# Tuning a minibinder against acyl carrier protein, step by step

The target is an acyl carrier protein, the small shuttle that holds growing acyl chains during biosynthesis. The site is a mostly helical surface where hydrophobic side chains sit among acidic ones, and the binder is a 75-residue helical miniprotein.

Target sequence: MPLPQEGATRAAGNAPQARRPRHHHSPRFAFSGEFPIASRPNRSSRHDKDNSLSSTFDRVADIIAETSEIDRAEITPESHTIDDLGIDSLDFLDIVFAIDKEFGIKIPLEKWTQAVNDGEAPTEEYFVLKNLCAKIDELRAAKAG

Starting binder: PPPPPKKKKKKKARRKRLAELVPELRAQLFMIMVIYAYRKAKKKGIAIDKEELLEAARIDHPEYYPQFEALLAAQ

Structure prediction before any mutation:
Amino acid sequence: MPLPQEGATRAAGNAPQARRPRHHHSPRFAFSGEFPIASRPNRSSRHDKDNSLSSTFDRVADIIAETSEIDRAEITPESHTIDDLGIDSLDFLDIVFAIDKEFGIKIPLEKWTQAVNDGEAPTEEYFVLKNLCAKIDELRAAKAG
Amino acid sequence: PPPPPKKKKKKKARRKRLAELVPELRAQLFMIMVIYAYRKAKKKGIAIDKEELLEAARIDHPEYYPQFEALLAAQ
């Protein structure tokens, strides 16, 4: 017997909204399309595009596809985990714990959920994959130091 | 024949364990996802019965219901 009450997917499946908050950080002026915490910008001059992709997004997308039964091809940096991928609360927990393990970090999910519930941050900051990956990169840089 | 779907069996067990080990975090994520969905439907003019959402929260997350009620009321 499936127990669909976990994660309440029936309440999370909604039509997407196109409205997004205005970005405070200016896009593209920082050279590396990501947050430039590391001293090395993203250098693409010797493009070795292989399946060993070390990009945070590709690793996160693989985790999501594996844990949530989502076709890897449907997962893009612009994907909204709720609107576009239909990920429920338990699946999101599962994904976060898998990310912690994959990258050797500790996502402060309690602080993130508090920030959203307190109105300090929009949901898109944590639930759109490119933004999530930027947060992961910040955490990775802090651990590497 | 192909092996049984071991990934689905492992996922079900893991979800059950997570639901029991981190009930506050699960409830906080549930609240975020439901409120987000409610806001989106409201902006599209789709009628949403708040009382159905409150009842689901009372059943699934009774220990966190007052927080959910306050958050939904602010919407």

Every structure and binding call here is predicted, not measured. Each step applies two mutations to the incumbent, the best design so far, so neither can be credited alone. Mutated residues are always the binder's, and the residues they touch are the target's.

## Step 1: L29Y and K43A

Leu29, in helix 2, sits against the target's Ser89, Phe92, Leu93, Thr113 and Phe127; Lys43 has no lasting contact. The predicted verdict is strongly destabilizing for binding. No reliable pose emerges, perhaps because tyrosine is too large and polar for this mostly hydrophobic pocket.

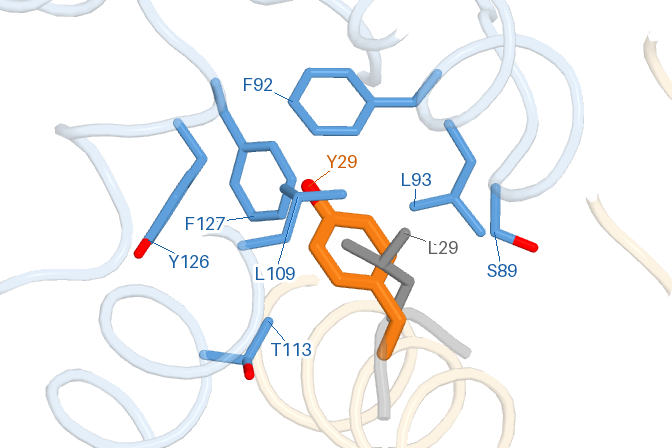
L29Y near target Phe92, Leu93 and Phe127, with the old side chain gray, the new one orange and target residues blue. These views use one predicted model apiece and draw its polar contacts as dashes; the text goes by what most predictions agree on, which may be fewer bonds.

## Step 2: L29I and Y36F

Leu29 occupies that pocket, while Tyr36, further along helix 2, hydrogen-bonds to His80 and Asp83 and touches Ile82 and Thr123. This binder is predicted to be comparable to the incumbent, which stays. Ile29 keeps Ser89, Phe92 and Leu93, and Phe36 keeps most of its packing without hydrogen bonds, so those bonds seem dispensable.

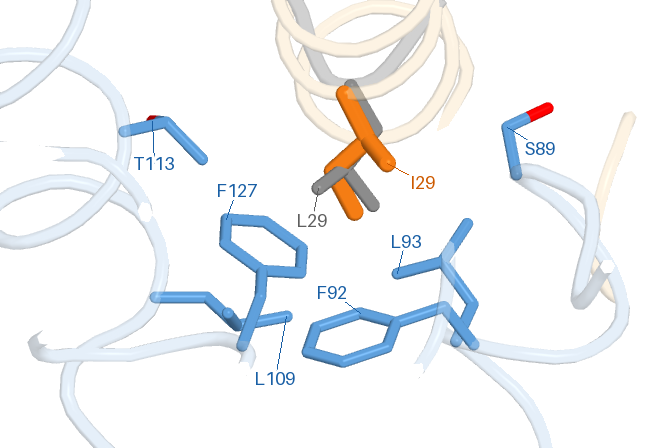
L29I beside target Ser89, Phe92 and Leu93.

## Step 3: R14K and V22A

Arg14, in helix 1, salt-bridges Asp94, and the loop residue Val22 rests on Leu93. Against the incumbent, predicted affinity falls. Lys14 keeps the bridge, but Ala22 hardly reaches Leu93 and several helix 1 contacts disappear. Lost bulk in the loop is the likelier cause.

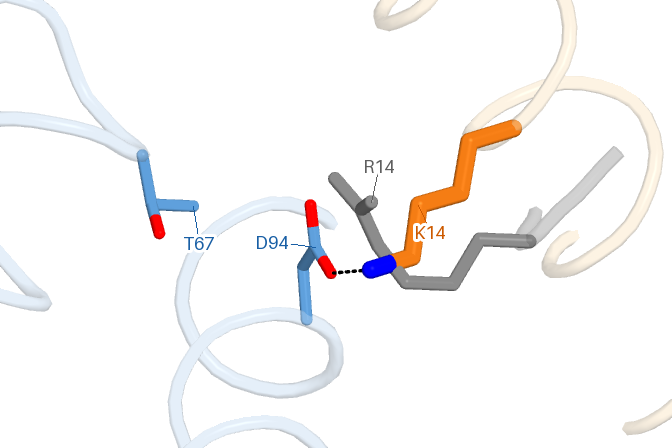
R14K with target Thr67 and Asp94.

## Step 4: V22H and I32A

Val22 touches Leu93, and Ile32 lies against Thr113, Val116, Asn117 and Phe127. The pair is predicted to stabilize binding and becomes the incumbent. His22 covers both Leu93 and Phe97, Ala32 only grazes Asn117, and the binder's Leu29 gains target Leu109. A ring may suit the hydrophobic patch, while the smaller alanine may let helix 2 resettle.

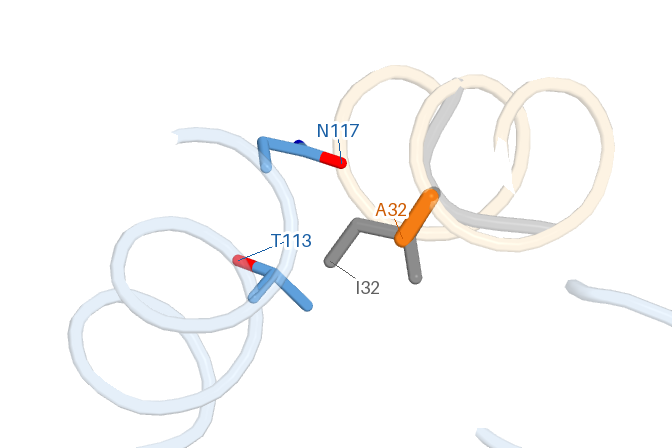
I32A near target Thr113 and Asn117, with the old binder laid onto the new pose.

## Step 5: H22Q and Y36I

His22 covers Leu93 and Phe97; Tyr36 bonds to His80 and Asp83. The prediction is a far weaker binder than the incumbent. Gln22 finds no regular partner, and Ile36 leaves His80 and Asp83 for Val116 and Phe127. Losing a flat ring at either position could be responsible.

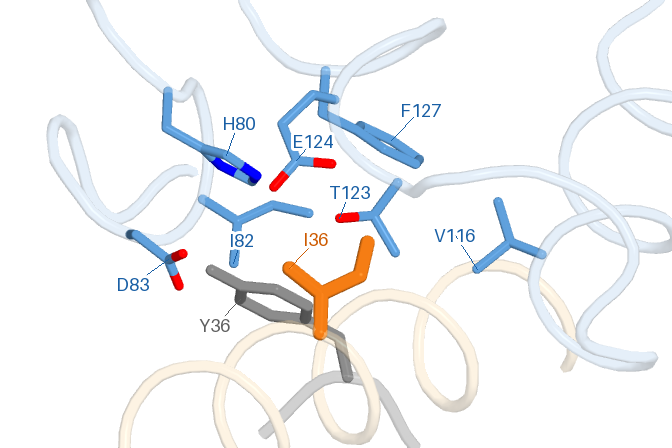
Y36I among target His80, Ile82, Asp83, Val116 and Phe127.

## Step 6: E24R and R26V

Early in helix 2, Glu24 sits near the like-charged Glu110, and Arg26 leans on Leu90. Predicted affinity rises, and both mutations are carried forward. Arg24 salt-bridges Glu110 while Val26 keeps Leu90. Turning repulsion into attraction is a plausible explanation, though valine may also suit its hydrophobic neighbor.

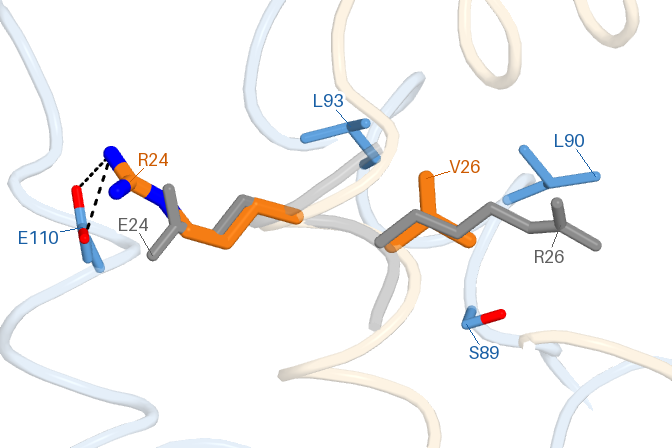
R26V and E24R with target Leu90 and Glu110, the old binder laid onto the new pose.

## Step 7: F30Y and R39Y

Phe30 just brushes Ser89, and Arg39 does the same to Val116. The computed verdict is destabilizing. Tyr30 still skims Ser89, and Tyr39 holds no contact. The pose moves, but these marginal contacts don't explain the loss.

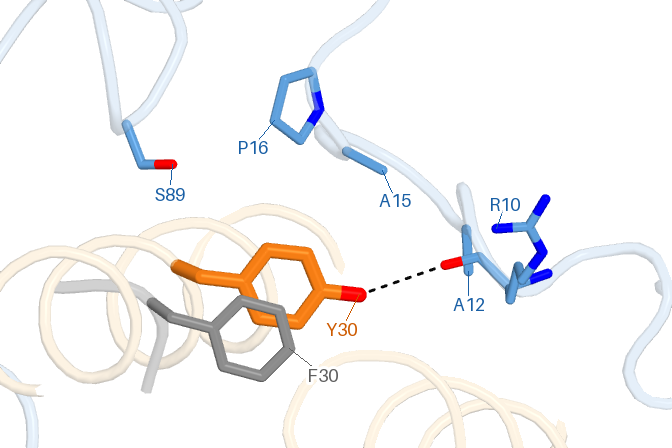
F30Y with target Arg10, Ala12, Pro16 and Ser89.

## Step 8: H22Y and Q28T

His22 lies on Leu93 and Phe97, and Gln28 hydrogen-bonds to Thr113. Predicted binding is comparable, so the incumbent stays. Tyr22 covers the same patch, supporting the idea that a ring is what counts. Thr28 packs against Thr113 and makes a backbone hydrogen bond to Asn117.

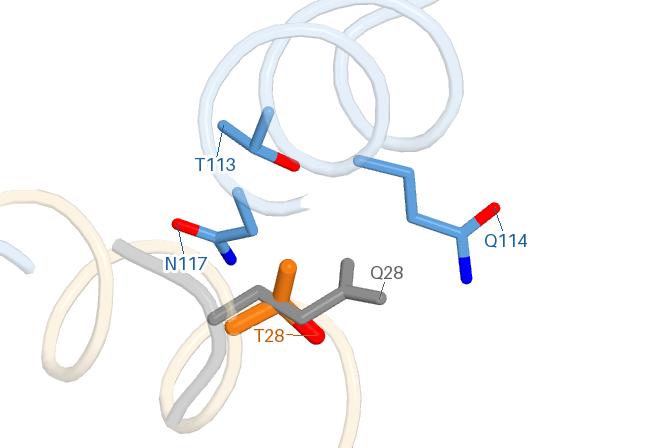
Q28T near target Thr113 and Asn117, with the old binder laid onto the new pose.

## Step 9: Y36H and D60E

Tyr36 bonds to His80 and Asp83, while Asp60, in helix 3, has no consistent partner. Modelled affinity goes up, giving a new incumbent. His36 keeps the packing and hydrogen-bonds to Asp83 and Thr123, and the binder's Leu29 regains target Phe127. Glu60 merely grazes the target's N-terminus, so the compact, polar ring is the likelier contributor.

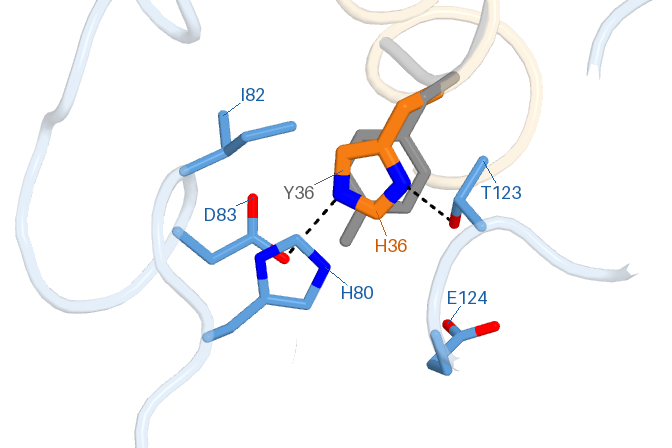
Y36H among target His80, Ile82, Asp83 and Thr123.

## Step 10: R15N and A41S

Arg15 salt-bridges both Asp88 and Asp91 and touches Leu90; Ala41 makes no regular contact. The pair is predicted to destabilize binding. Asn15 retains only Leu90, and Ser41 adds nothing. A short, neutral amide is probably a poor substitute for arginine between two carboxylates.

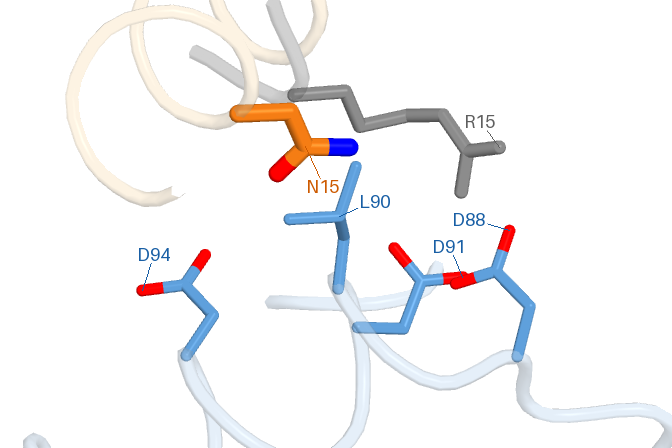
R15N beside target Asp88, Leu90 and Asp91.

## Step 11: K40L and L71Q

Lys40 salt-bridges Asp83, and Leu71, in helix 4, rests on Asn117. This binder is predicted to be weaker than the incumbent. Gln71 still meets Asn117, but Leu40 scarcely touches Asp83, which points to the lost charge pair.

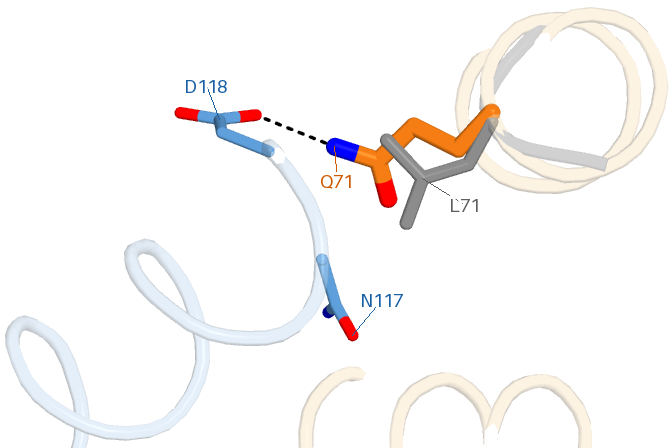
L71Q near target Asn117 and Asp118, with the old binder laid onto the new pose.

## Step 12: K11R and F30W

Lys11 salt-bridges Asp91, and Phe30 currently touches Leu3 near the target's N-terminus. Predicted affinity rises, so this pair joins the incumbent. Arg11 keeps the bridge and adds packing against Glu69, while Trp30 only skims Ser89. Arginine's broader reach across this acidic patch may be what helps.

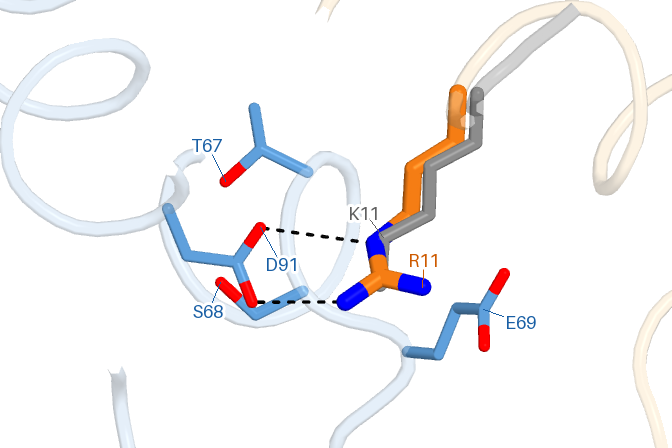
K11R with target Glu69 and Asp91.

## Step 13: A19L and Q28M

Ala19 grazes Leu90, and Gln28 now rests on Glu110. The predicted verdict is neutral, and the incumbent stays. Leu19 gets no better hold on Leu90. Met28 spreads over Glu110, Thr113 and Gln114, but the binder's Leu29 loses target Phe127, so gains and losses may cancel.

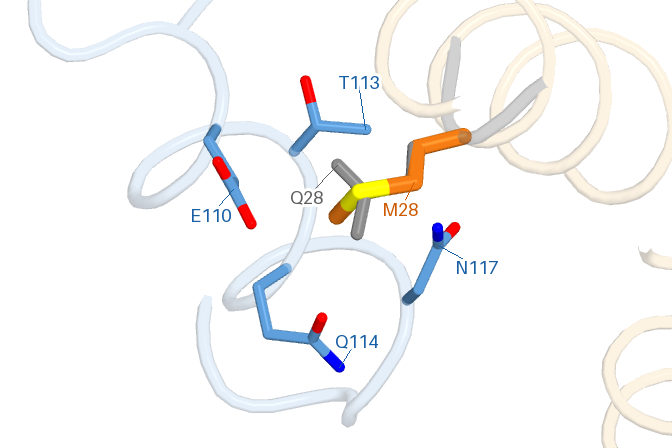
Q28M near target Glu110, Thr113 and Gln114, with the old binder laid onto the new pose.

## Step 14: L21G and I35L

Neither Leu21 nor Ile35 holds a contact with the target. The variant is predicted to match the incumbent and is not kept. Gly21 remains unengaged and Leu35 picks up Asn117, apparently too peripheral a gain to matter.

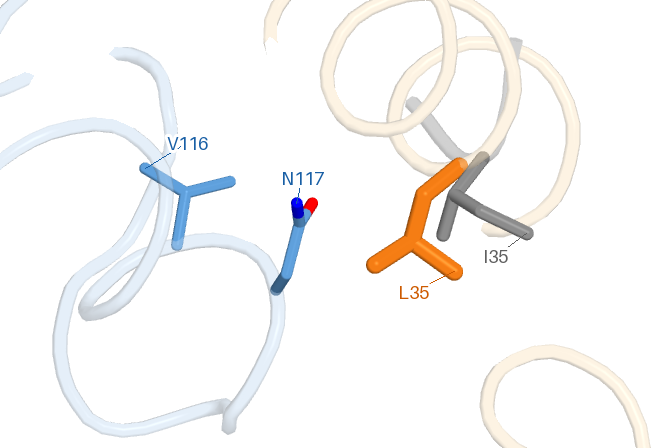
I35L beside target Val116 and Asn117.

## Step 15: R24E and H36E

Arg24 pairs with Glu110, and His36 sits among His80, Ile82, Asp83 and Thr123. Predicted affinity drops below the incumbent's. Glu24 again faces Glu110, while Glu36 keeps only Thr123 and lies near Glu124. Both put negative charge beside negative charge, so repulsion probably contributes.

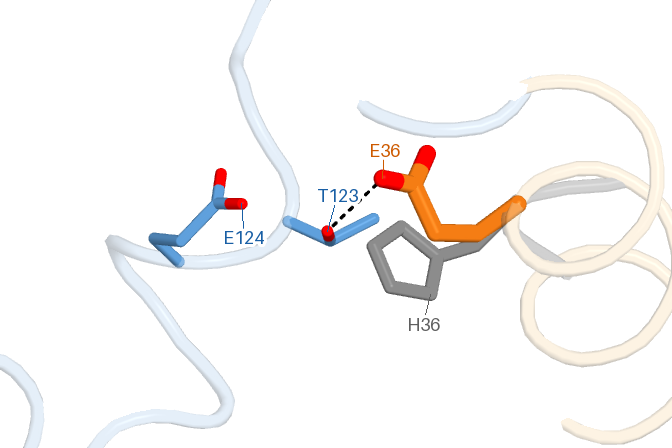
H36E near target Thr123 and Glu124, with the old binder laid onto the new pose.

## Step 16: L18F and L29F

Leu18, in helix 1, lies on Leu93, Asp94 and Phe97, and Leu29 fills its pocket. The computed verdict is strongly destabilizing. Phe29 keeps the same partners, but Phe18 holds only Leu93, and the binder's His22 loses both target Leu93 and Phe97. The extra bulk may pry neighboring contacts apart.

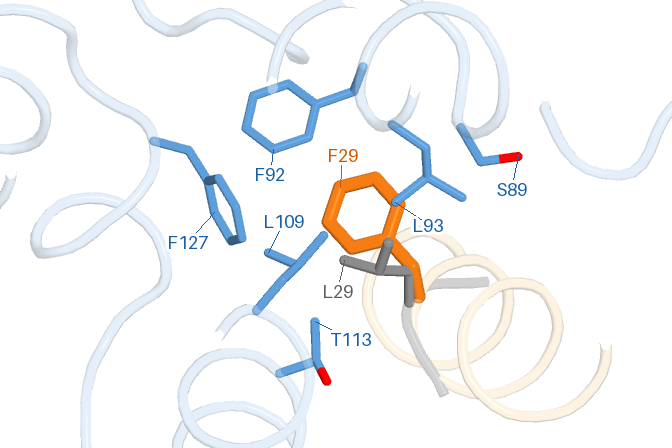
L29F among target Phe92, Leu93, Leu109 and Phe127, with the old binder laid onto the new pose.

## Step 17: R11V and K40N

Arg11 touches Glu69 and salt-bridges Asp91, and Lys40 salt-bridges Asp83. The prediction is a weaker binder than the incumbent. Val11 loses contact, and Asn40 offers Asp83 only a hydrogen bond. As in steps 10 and 11, giving up salt bridges appears costly.

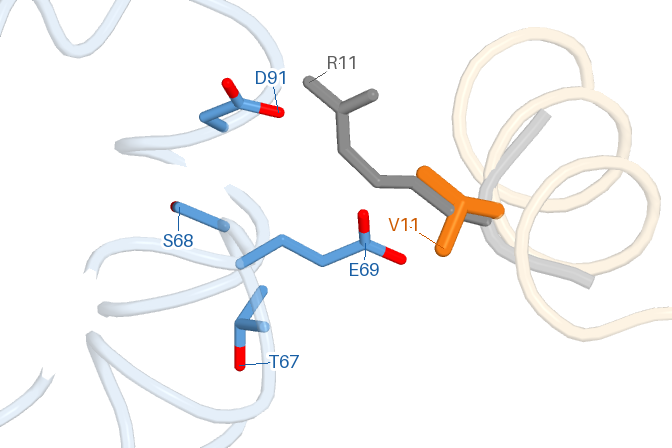
R11V with target Glu69 and Asp91.

## Step 18: A32P and R39K

Ala32 makes a backbone hydrogen bond with Asn117, and Arg39 brushes Val116. Predicted affinity stays at baseline, so the incumbent remains. Pro32 packs against Thr113, Val116 and Asn117, while Lys39 has no regular partner. The added packing may offset proline's usual cost in a helix.

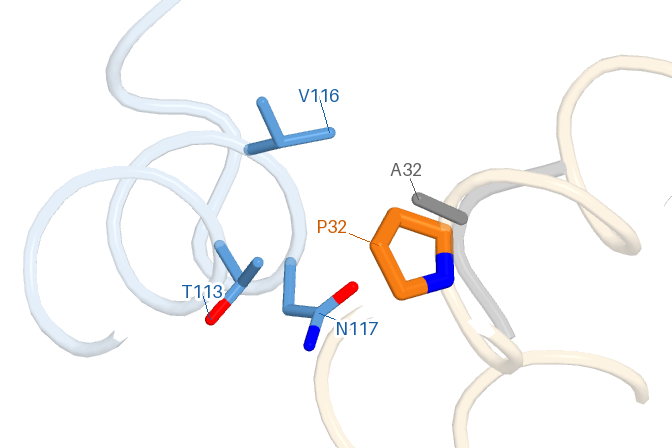
A32P near target Thr113, Val116 and Asn117, with the old binder laid onto the new pose.

## Step 19: K7Y and R24K

Lys7 salt-bridges Glu66, and Arg24 does the same with Glu110. The predicted verdict is neutral, leaving the incumbent in place. Tyr7 only grazes Glu69, while Lys24 preserves its bridge. The outlying Glu66 pair seems expendable, and either positive residue appears to serve at 24.

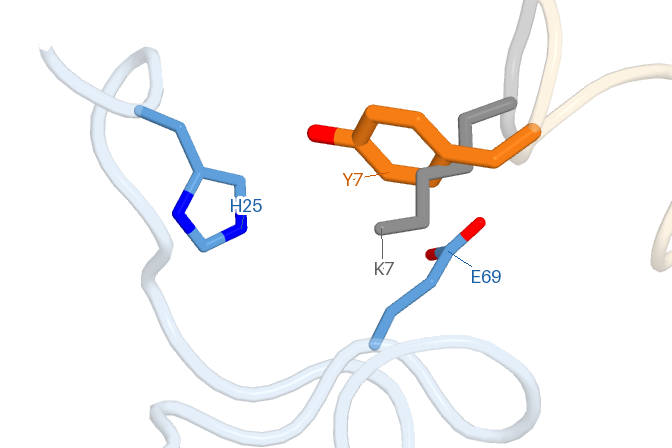
K7Y near target His25 and Glu69, with the old binder laid onto the new pose.

## The best design

The best design comes from step 12 and carries K11R, V22H, E24R, R26V, F30W, I32A, Y36H and D60E. It is predicted to bind far better than the start, with a confidently modelled interface.

Final binder: PPPPPKKKKKRKARRKRLAELHPRLVAQLWMAMVIHAYRKAKKKGIAIDKEELLEAARIEHPEYYPQFEALLAAQ

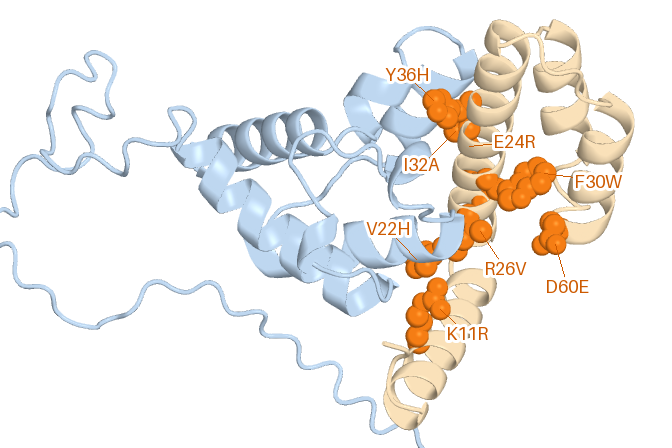
The whole final complex, with the target pale blue, the binder pale orange and side chains that differ from the start as orange spheres.

## What this target wants

The predictions favor an aliphatic core on the binder: Leu18, Leu25, Leu29 and Met33 covering the surface around the target's Phe92 and Leu93. Isoleucine is tolerated at 29, but both variants with an aromatic there fare far worse.

Rings are favored at two binder positions. At 22, histidine or tyrosine covers target Leu93 and Phe97. At 36, beside target His80 and Asp83, histidine features in the best design, and tyrosine or phenylalanine also serves. Alanine is enough at 32, and binder positions 19, 21, 28 and 35 look permissive.

Around that core, the predictions favor positive binder side chains facing target acids: Arg11 to Asp91, Arg15 to Asp88 and Asp91, arginine or lysine at 24 to Glu110, and Lys40 to Asp83. Arg14 also pairs with target Asp94, though it is never tested without its charge. Since mutations come in pairs, each preference is an inference, but the changes to avoid on the binder are neutralizing 11, 15 or 40, placing acids at 24 or 36, dropping the rings at 22 and 36, and crowding 18 and 29 with aromatics.